Q: What chemical problem does this site pose for a binder?

A: It mixes surfaces that want different partners. The target is Vd2LysM, a secreted fungal LysM effector. Its site has greasy and aromatic side chains (L88, W97, Y19, H99) close to charged ones (R36, D86, D137) and to exposed backbone. A binder has to cover the first group without stranding the second. Everything said here about structure and outcome is computed from predicted complexes judged at their interface, and none of it is measured.

Q: These are the two chains, the target first.

Target, Vd2LysM: MRPDVFVLFTAFLGPAAAYRRTCSHTGKGEGWYIIRRGDNFNAVAADFCTSTNVLTEWNHISTITDNMVNTKIKVPCRWNAGKQRDCLKDQKSSNGWYHIVSGDELKDIAYDFCTTSGSLAGMNGISNPDYIKANTDIVVPCSWN

Starting binder, 77 residues: MTVEELIAAIERESAQAGAMAREFYELGRSRLSDEEIARLMRERVEEYLRTSKLPLDKTVALALHRLLRAAERRFGQ

Folding the sequences together gives this model.
């Protein structure tokens, strides 16, 4: 793979385009997030299951601007490293797809996706939320880019 | 099939999946051989194709997305 091709793809496909943002946990449900190029204030808030009002109050900012790239902001950070789930966004909706793996429980999936097991069960026609089938796909809220 | 040929095939199916496959390659190439990287991508895509009811392009993209996120947690820390 040529380095120049890789750099070009990385520049076009930064975390905001493909991945849920992650935080560096500092304790007590808090951490920081390093602003990336193309970040949208609503999208950052959604990734951390919070609101722009909370981020405004915690960081004394009105929005995210380009001069903030590579600076950090305080965010709610309720996931330990490696435990946050992500989804493949449906480009035409606020939803996406999550592939269930062995050991998943619906309540934990719902928590990661900023919703409740009841709501997630309703979205997917799941009659028994305590029993989900590994290696199947479900629809989840997936508002990040 | 070389890793480059596999990435190209993935990219022809889904530009999004191709971009993720290239990122996975770059993340893993300092730790894994090209053959191991290709095997991991092929195995994940084949696993998802056996079970997913989504269209092919979405299934390939979902498989690569999951693989890349797992590698970022393991190697990107």
């Amino acid at each position: 793979m040529r380095p120049d091709v890789f750099v070009l793809f990385t520049a076009f496909l930064g975390p905001a385009a493909a991945y849920r943002r992650t935080c560096s946990h500092t304790g007590k449900g808090e951490g920081w997030y390093i602003i990336r190029r193309g970040d949208n204030f609503n999208a950052v808030a959604a990734d951390f299951c919070t609101s722009t009002n909370v981020l405004t109050e915690w960081n004394h900012i009105s929005t995210i601007t380009d001069n903030m790239v590579n600076t950090k902001i305080k965010v709610p950070c309720r996931w330990n490293a490696g435990k946050q789930r992500d989804c493949l966004k449906d480009q035409k909706s606020s939803n996406g797809w999550y592939h269930i793996v062995s050991g998943d429980e619906l309540k934990d999936i719902a928590y990661d996706f900023c919703t409740t097991s009841g709501s997630l069960a309703g979205m997917n026609g799941i009659s028994n939320p305590d029993y989900i089938k590994a290696n199947t796909d479900i629809v989840v809220p997936c508002s990040w880019n | 099939m070389t890793v480059e040929e596999l990435i190209a095939a993935i990219e022809r199916e889904s530009a999004q999946a191709g971009a993720m496959a290239r990122e996975f390659y770059e993340l893993g190439r300092s730790r894994l051989s090209d053959e191991e990287i290709a095997r991991l991508m092929r195995e994940r895509v084949e696993e998802y194709l056996r079970t997913s009811k989504l269209p092919l392009d979405k299934t390939v993209a979902l498989a690569l997305h999951r693989l890349l996120r797992a590698a970022e947690r393991r190697f990107g820390q």

A: The binder is a bundle of four helices. The starting design has no reliably predicted placement on the target, so its contacts can't be described. It is the first incumbent.

Q: The first trial is T51S/L68M. T51 is at the end of helix 3 and L68 is in helix 4. What happens?

A: There are no trustworthy old contacts to compare. The pair is predicted to be strongly advantageous and becomes the incumbent. S51 now hydrogen-bonds to the backbone of target N135 and packs against that residue, while M68 lies against target Y19. Serine's smaller size and methionine's flexibility may both suit the site, but the trial can't separate them.

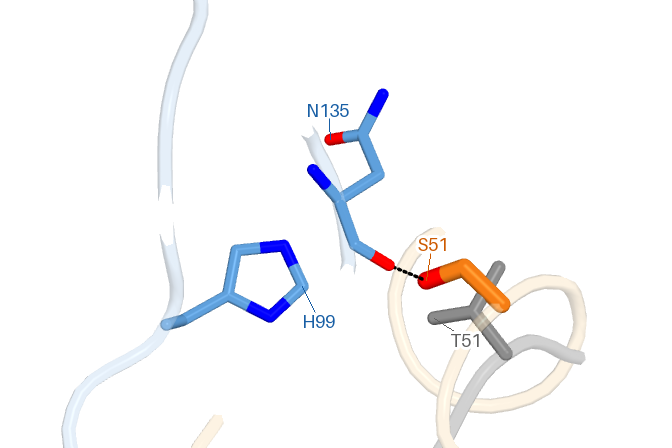
Close-up of T51S beside target H99 and N135, with the old side chain gray, the new one orange and the target blue. Throughout, dashed lines are the polar contacts of just the one model drawn; the text follows the consensus of the predictions, so the two can differ.

Q: Next is E26R/K58F, in helices 2 and 4. What do E26 and K58 do in the incumbent?

A: E26 only grazes target R2, and K58 packs on target W97. The double mutation underperforms in silico by a wide margin, so the incumbent stays. Neither new residue has a dependable contact, because the predicted placement is lost. R26 puts a positive charge near R2, which may contribute, though K58F could matter as much.

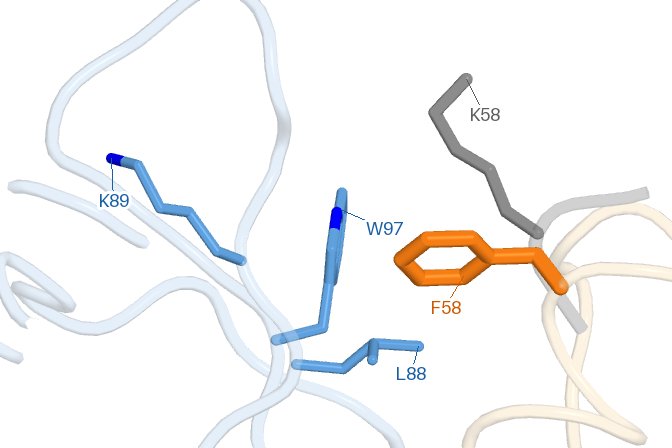
Close-up of K58F near target L88, K89 and W97.

Q: What about S51T/S52E, where helix 3 runs into the loop after it?

A: S51 holds the N135 backbone, and S52 hydrogen-bonds to target D137. This pair is predicted to be severely damaging, and the incumbent is kept. The complex is no longer confidently placed. E52 would bring a negative charge to the acidic D137, a likely source of repulsion, while T51 restores the bulkier starting residue. Their shares can't be told apart.

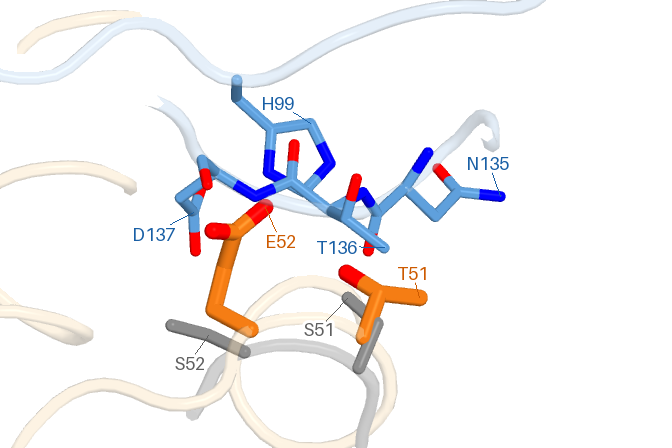
S51T and S52E laid onto the earlier design's pose, near target N135, T136 and D137.

Q: Then Y48E/L62R, in helices 3 and 4?

A: Y48 packs on target H99, and L62 packs on target L88 and W97. The variant comes out far behind in the prediction, leaving the incumbent in place. No reliable contacts remain for either position. Two charged side chains replace an aromatic and a greasy one, and charge is probably a poor match for L88 and W97.

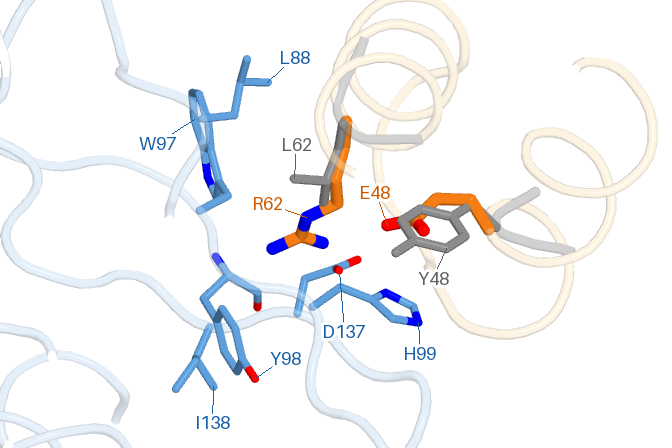
Y48E and L62R laid onto the earlier design's pose, near target L88, W97 and H99.

Q: L62M/M68W keeps both helix 4 positions hydrophobic. How does it fare?

A: L62 covers L88 and W97, and M68 covers Y19. Even so, the pair is predicted to destabilize the complex greatly, and the incumbent holds. The model finds no firm placement, so the new contacts are unknown. Hydrophobic character alone evidently isn't enough for this pair; the changes in size and shape may be at fault.

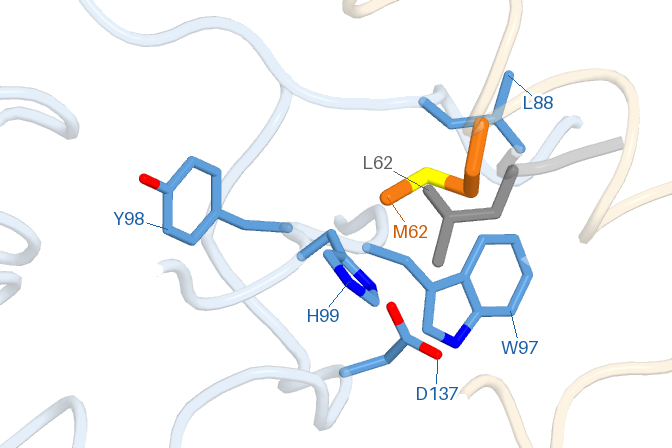
Close-up of L62M near target L88, W97 and D137.

Q: Now Y48F/R66E, again in helices 3 and 4?

A: Y48 packs on H99, and R66 hydrogen-bonds to the backbone of that same target residue. The variant is expected to be a much weaker binder and isn't carried forward. F48 still packs on H99, but E66 loses the hydrogen bond and only brushes target D86. Placing an acid near an acid is a plausible cost, though Y48F isn't cleared by this.

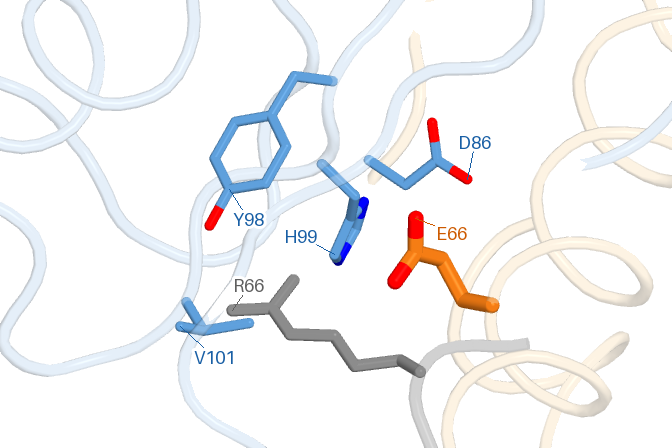
Close-up of R66E near target D86, H99 and V101.

Q: E43Q/L62F pairs a helix 3 residue with the L62 position. What does it do?

A: E43 has no steady contact with the target, whereas L62 sits on L88 and W97. In silico the pair underperforms badly, and the incumbent remains. Its placement is too uncertain to read contacts from. F62 may be too bulky for the space leucine fills, but that is only an inference.

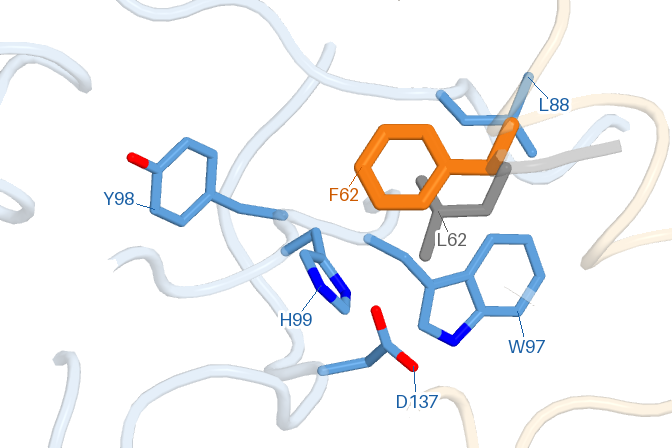
Close-up of L62F near target L88, W97 and H99.

Q: Next, Y48S/R69S trims two larger side chains. What were they doing?

A: Y48 packs on H99. R69 packs on Y19 and D86, hydrogen-bonds to target Q84 and forms a salt bridge with D86. The double mutation nonetheless comes out plainly ahead in the prediction and becomes the new incumbent. S48 now scarcely reaches H99, and S69 keeps a hydrogen bond and packing with D86. The binder also shifts: L62 adds packing on D137, and E72 packs on Y19 and forms a salt bridge with target R36, while R66 gives up its hydrogen bond to the H99 backbone. Smaller side chains may permit this resettling, but neither serine can be credited alone.

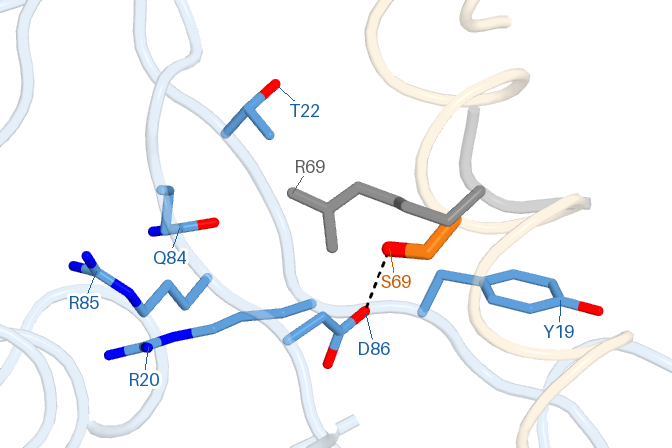
Close-up of R69S near target Y19, Q84 and D86.

Q: Against that incumbent, what does L40R/E72D do, in helices 3 and 4?

A: L40 has no steady target contact, while E72 makes the packing on Y19 and the salt bridge with R36. The change is predicted to be highly damaging, so the incumbent stands. No confident contacts survive. Aspartate keeps the charge but is shorter, so D72 may not reach R36 as well; L40R could also be responsible.

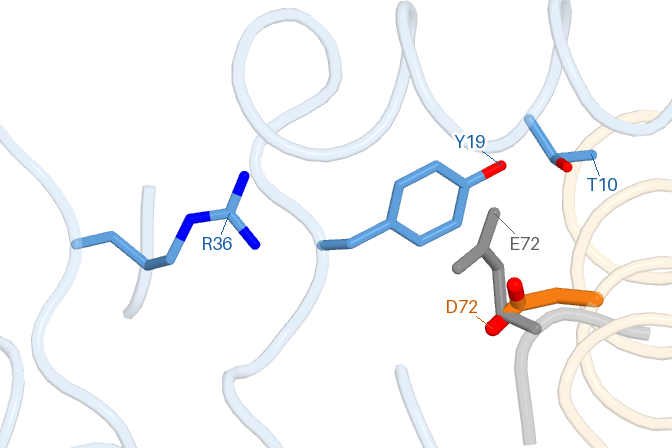
Close-up of E72D near target Y19 and R36.

Q: E26V/R29V makes two helix 2 positions greasy. Is that useful?

A: E26 now lightly touches target F6, and R29 has no steady contact. The prediction puts the variant far behind, and the incumbent is unchanged. Its placement can't be trusted. The old contacts are too slight to explain so large a loss.

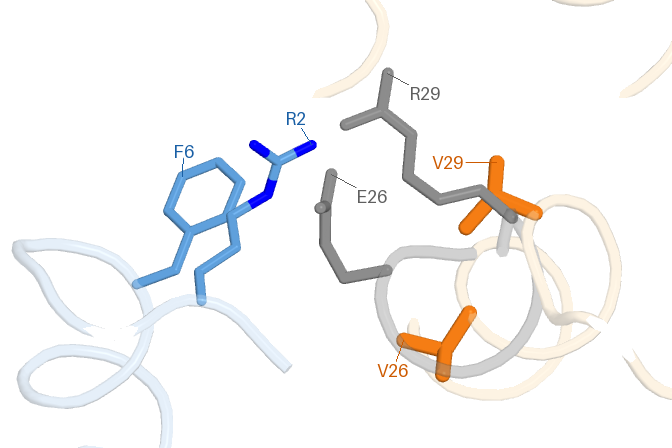
E26V and R29V laid onto the earlier design's pose, near target R2 and F6.

Q: And E23R/L54R, in helix 2 and the loop before helix 4?

A: E23 hydrogen-bonds to Y19 and packs on it; L54 packs on W97 and D137. With both made arginine, the design is expected to be a far weaker binder, and the incumbent is retained. Neither arginine has a dependable contact. R54 swaps a greasy side chain for a charged one beside W97, a probable mismatch, but E23R is changed at the same time.

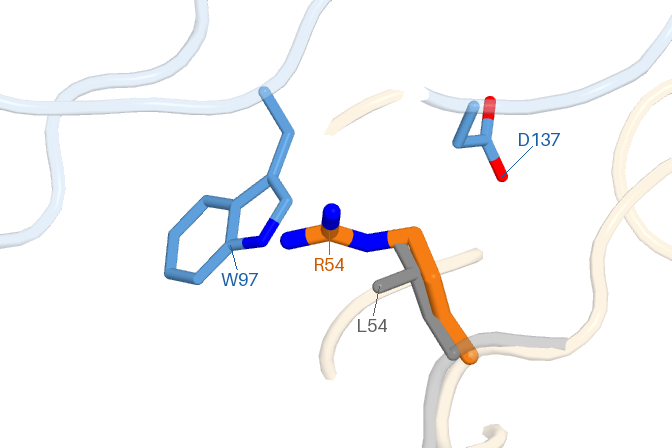
L54R laid onto the earlier design's pose, near target W97 and D137.

Q: E47D/Q77L touches helix 3 and the last residue of the chain. What changes?

A: E47 only skims N135, and Q77 only skims R36. The variant is predicted to destabilize the complex, though less drastically than many others, and the incumbent stays. D47 still skims N135, while L77 gains a hydrogen bond from its own backbone to R36. The binder shifts as well, and these contacts don't explain the loss.

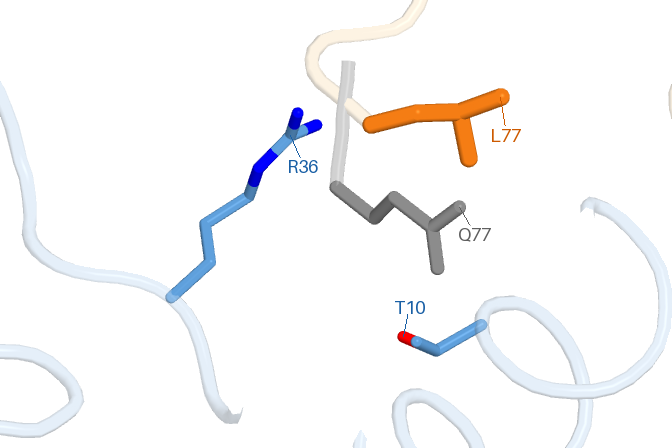
Close-up of Q77L near target T10 and R36.

Q: What of E23F/R73K, in helices 2 and 4?

A: E23 hydrogen-bonds to and packs on Y19, and R73 packs on target T22 and G82. The pair is predicted to be heavily damaging, so the incumbent remains. The predicted complex loses its firm placement. Phenylalanine's side chain can't hydrogen-bond as glutamate's does, which may hurt at Y19. Lysine keeps the positive charge of R73, so charge alone doesn't rescue this pair.

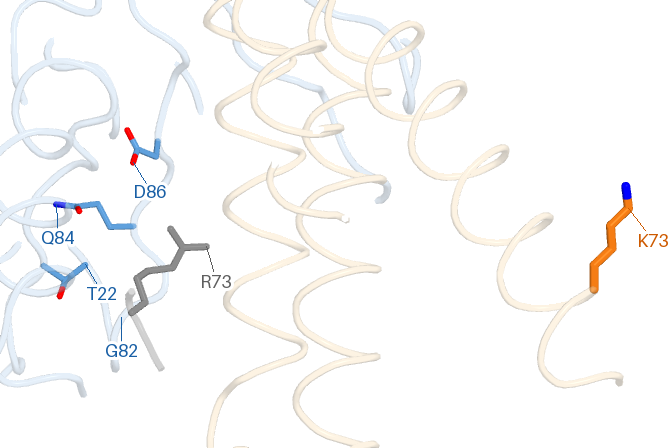
R73K laid onto the earlier design's pose, near target T22, G82 and D86.

Q: L54V/R73S makes both side chains smaller. How does it compare?

A: L54 lies on W97 and D137, R73 on T22 and G82. The variant comes out behind, by a plain but not extreme margin, and the incumbent keeps its place. V54 now only grazes W97 and D137, and S73 grazes T22 alone. Lost contact area is the likely reason, shared between the two positions.

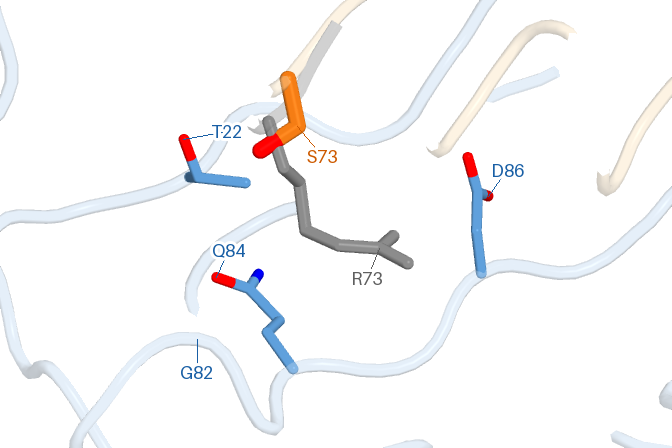
Close-up of R73S near target T22, G82 and D86.

Q: L62Q/Q77H puts a polar side chain in helix 4 and alters the chain end. What then?

A: L62 packs on L88, W97 and D137, and Q77 just grazes R36. In silico this pair underperforms by a large margin, and the incumbent is kept. Yet Q62 still packs on L88 and W97, adds H99 and hydrogen-bonds to D137, while H77 loses its slight contact. The contacts don't account for the result; glutamine's polarity among greasy neighbors is one possible cost.

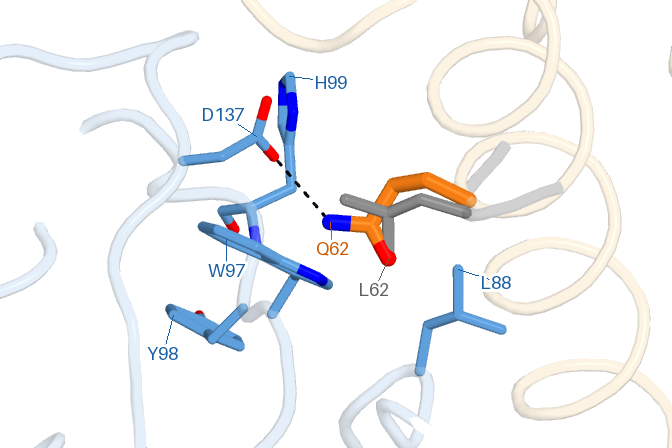
Close-up of L62Q near target L88, W97 and D137.

Q: M68L/R73L puts leucine at two helix 4 positions. Is it tolerated?

A: M68 packs on Y19, and R73 on T22 and G82. The pair isn't tolerated: the predicted loss is large, and the incumbent goes on unchanged. Neither leucine has a reliable contact. L68 returns to the starting residue and L73 removes a positive charge, so either could contribute.

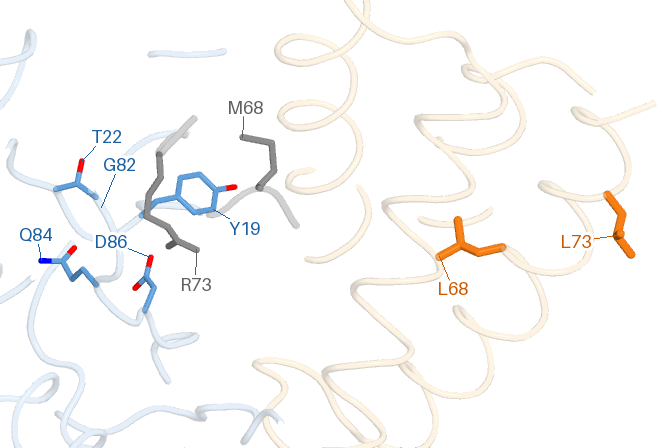
M68L and R73L laid onto the earlier design's pose, near target Y19, T22 and G82.

Q: And E26D/Q77W, in helix 2 and at the chain end?

A: E26 lightly touches F6, and Q77 lightly touches R36. The variant is predicted to be a weaker binder, by a moderate margin, and doesn't replace the incumbent. D26 loses its steady contact, perhaps because it is shorter, and W77 still only grazes R36 despite its size. The binder also shifts, so the cause stays unclear.

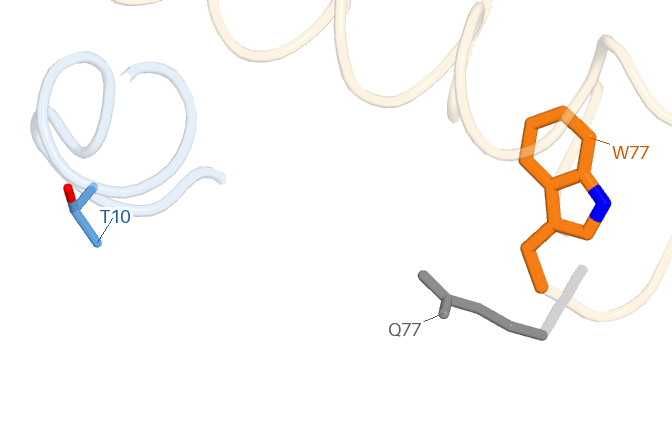
Close-up of Q77W near target T10.

Q: Which design is best overall, and how does it differ from the start?

A: It is the incumbent set by Y48S/R69S, which also carries T51S/L68M. It is predicted to be far better than the start, with a confident placement.

Final binder: MTVEELIAAIERESAQAGAMAREFYELGRSRLSDEEIARLMRERVEESLRSSKLPLDKTVALALHRLMSAAERRFGQ

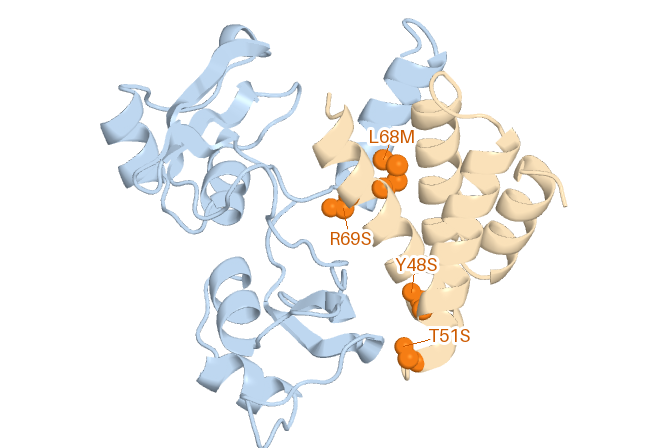
The whole final complex, with the target pale blue, the binder pale orange and the side chains that differ from the start as orange spheres.

Q: What, then, does this target want from a binder?

A: The predictions favor a greasy patch with polar contacts around it. L62 and L54 cover W97, with L62 also on L88, and K58 adds packing on W97. Leucine is the safest choice at 62, where arginine, methionine, phenylalanine and glutamine all accompany large losses, and at 54, where arginine and valine both fare worse. Every one of those trials carried a second mutation, so the evidence is consistent rather than clean.

Around Y19, the favored set is M20, E23, H65, M68 and E72, with E72 also pairing with R36. Replacing E23, M68 or E72 never helps in these trials. R73, over T22 and G82, is best left as arginine, since lysine, serine and leucine all appear in losing pairs. Near N135 and D137, small hydroxyl side chains at 51 and 52 look suitable, and serine at 69 serves D86.

What to avoid is acid facing D86 or D137, charge against W97 and L88, and the assumption that more contact is always better: the predictions favor the pair Y48S/R69S although it gives up contacts at both positions.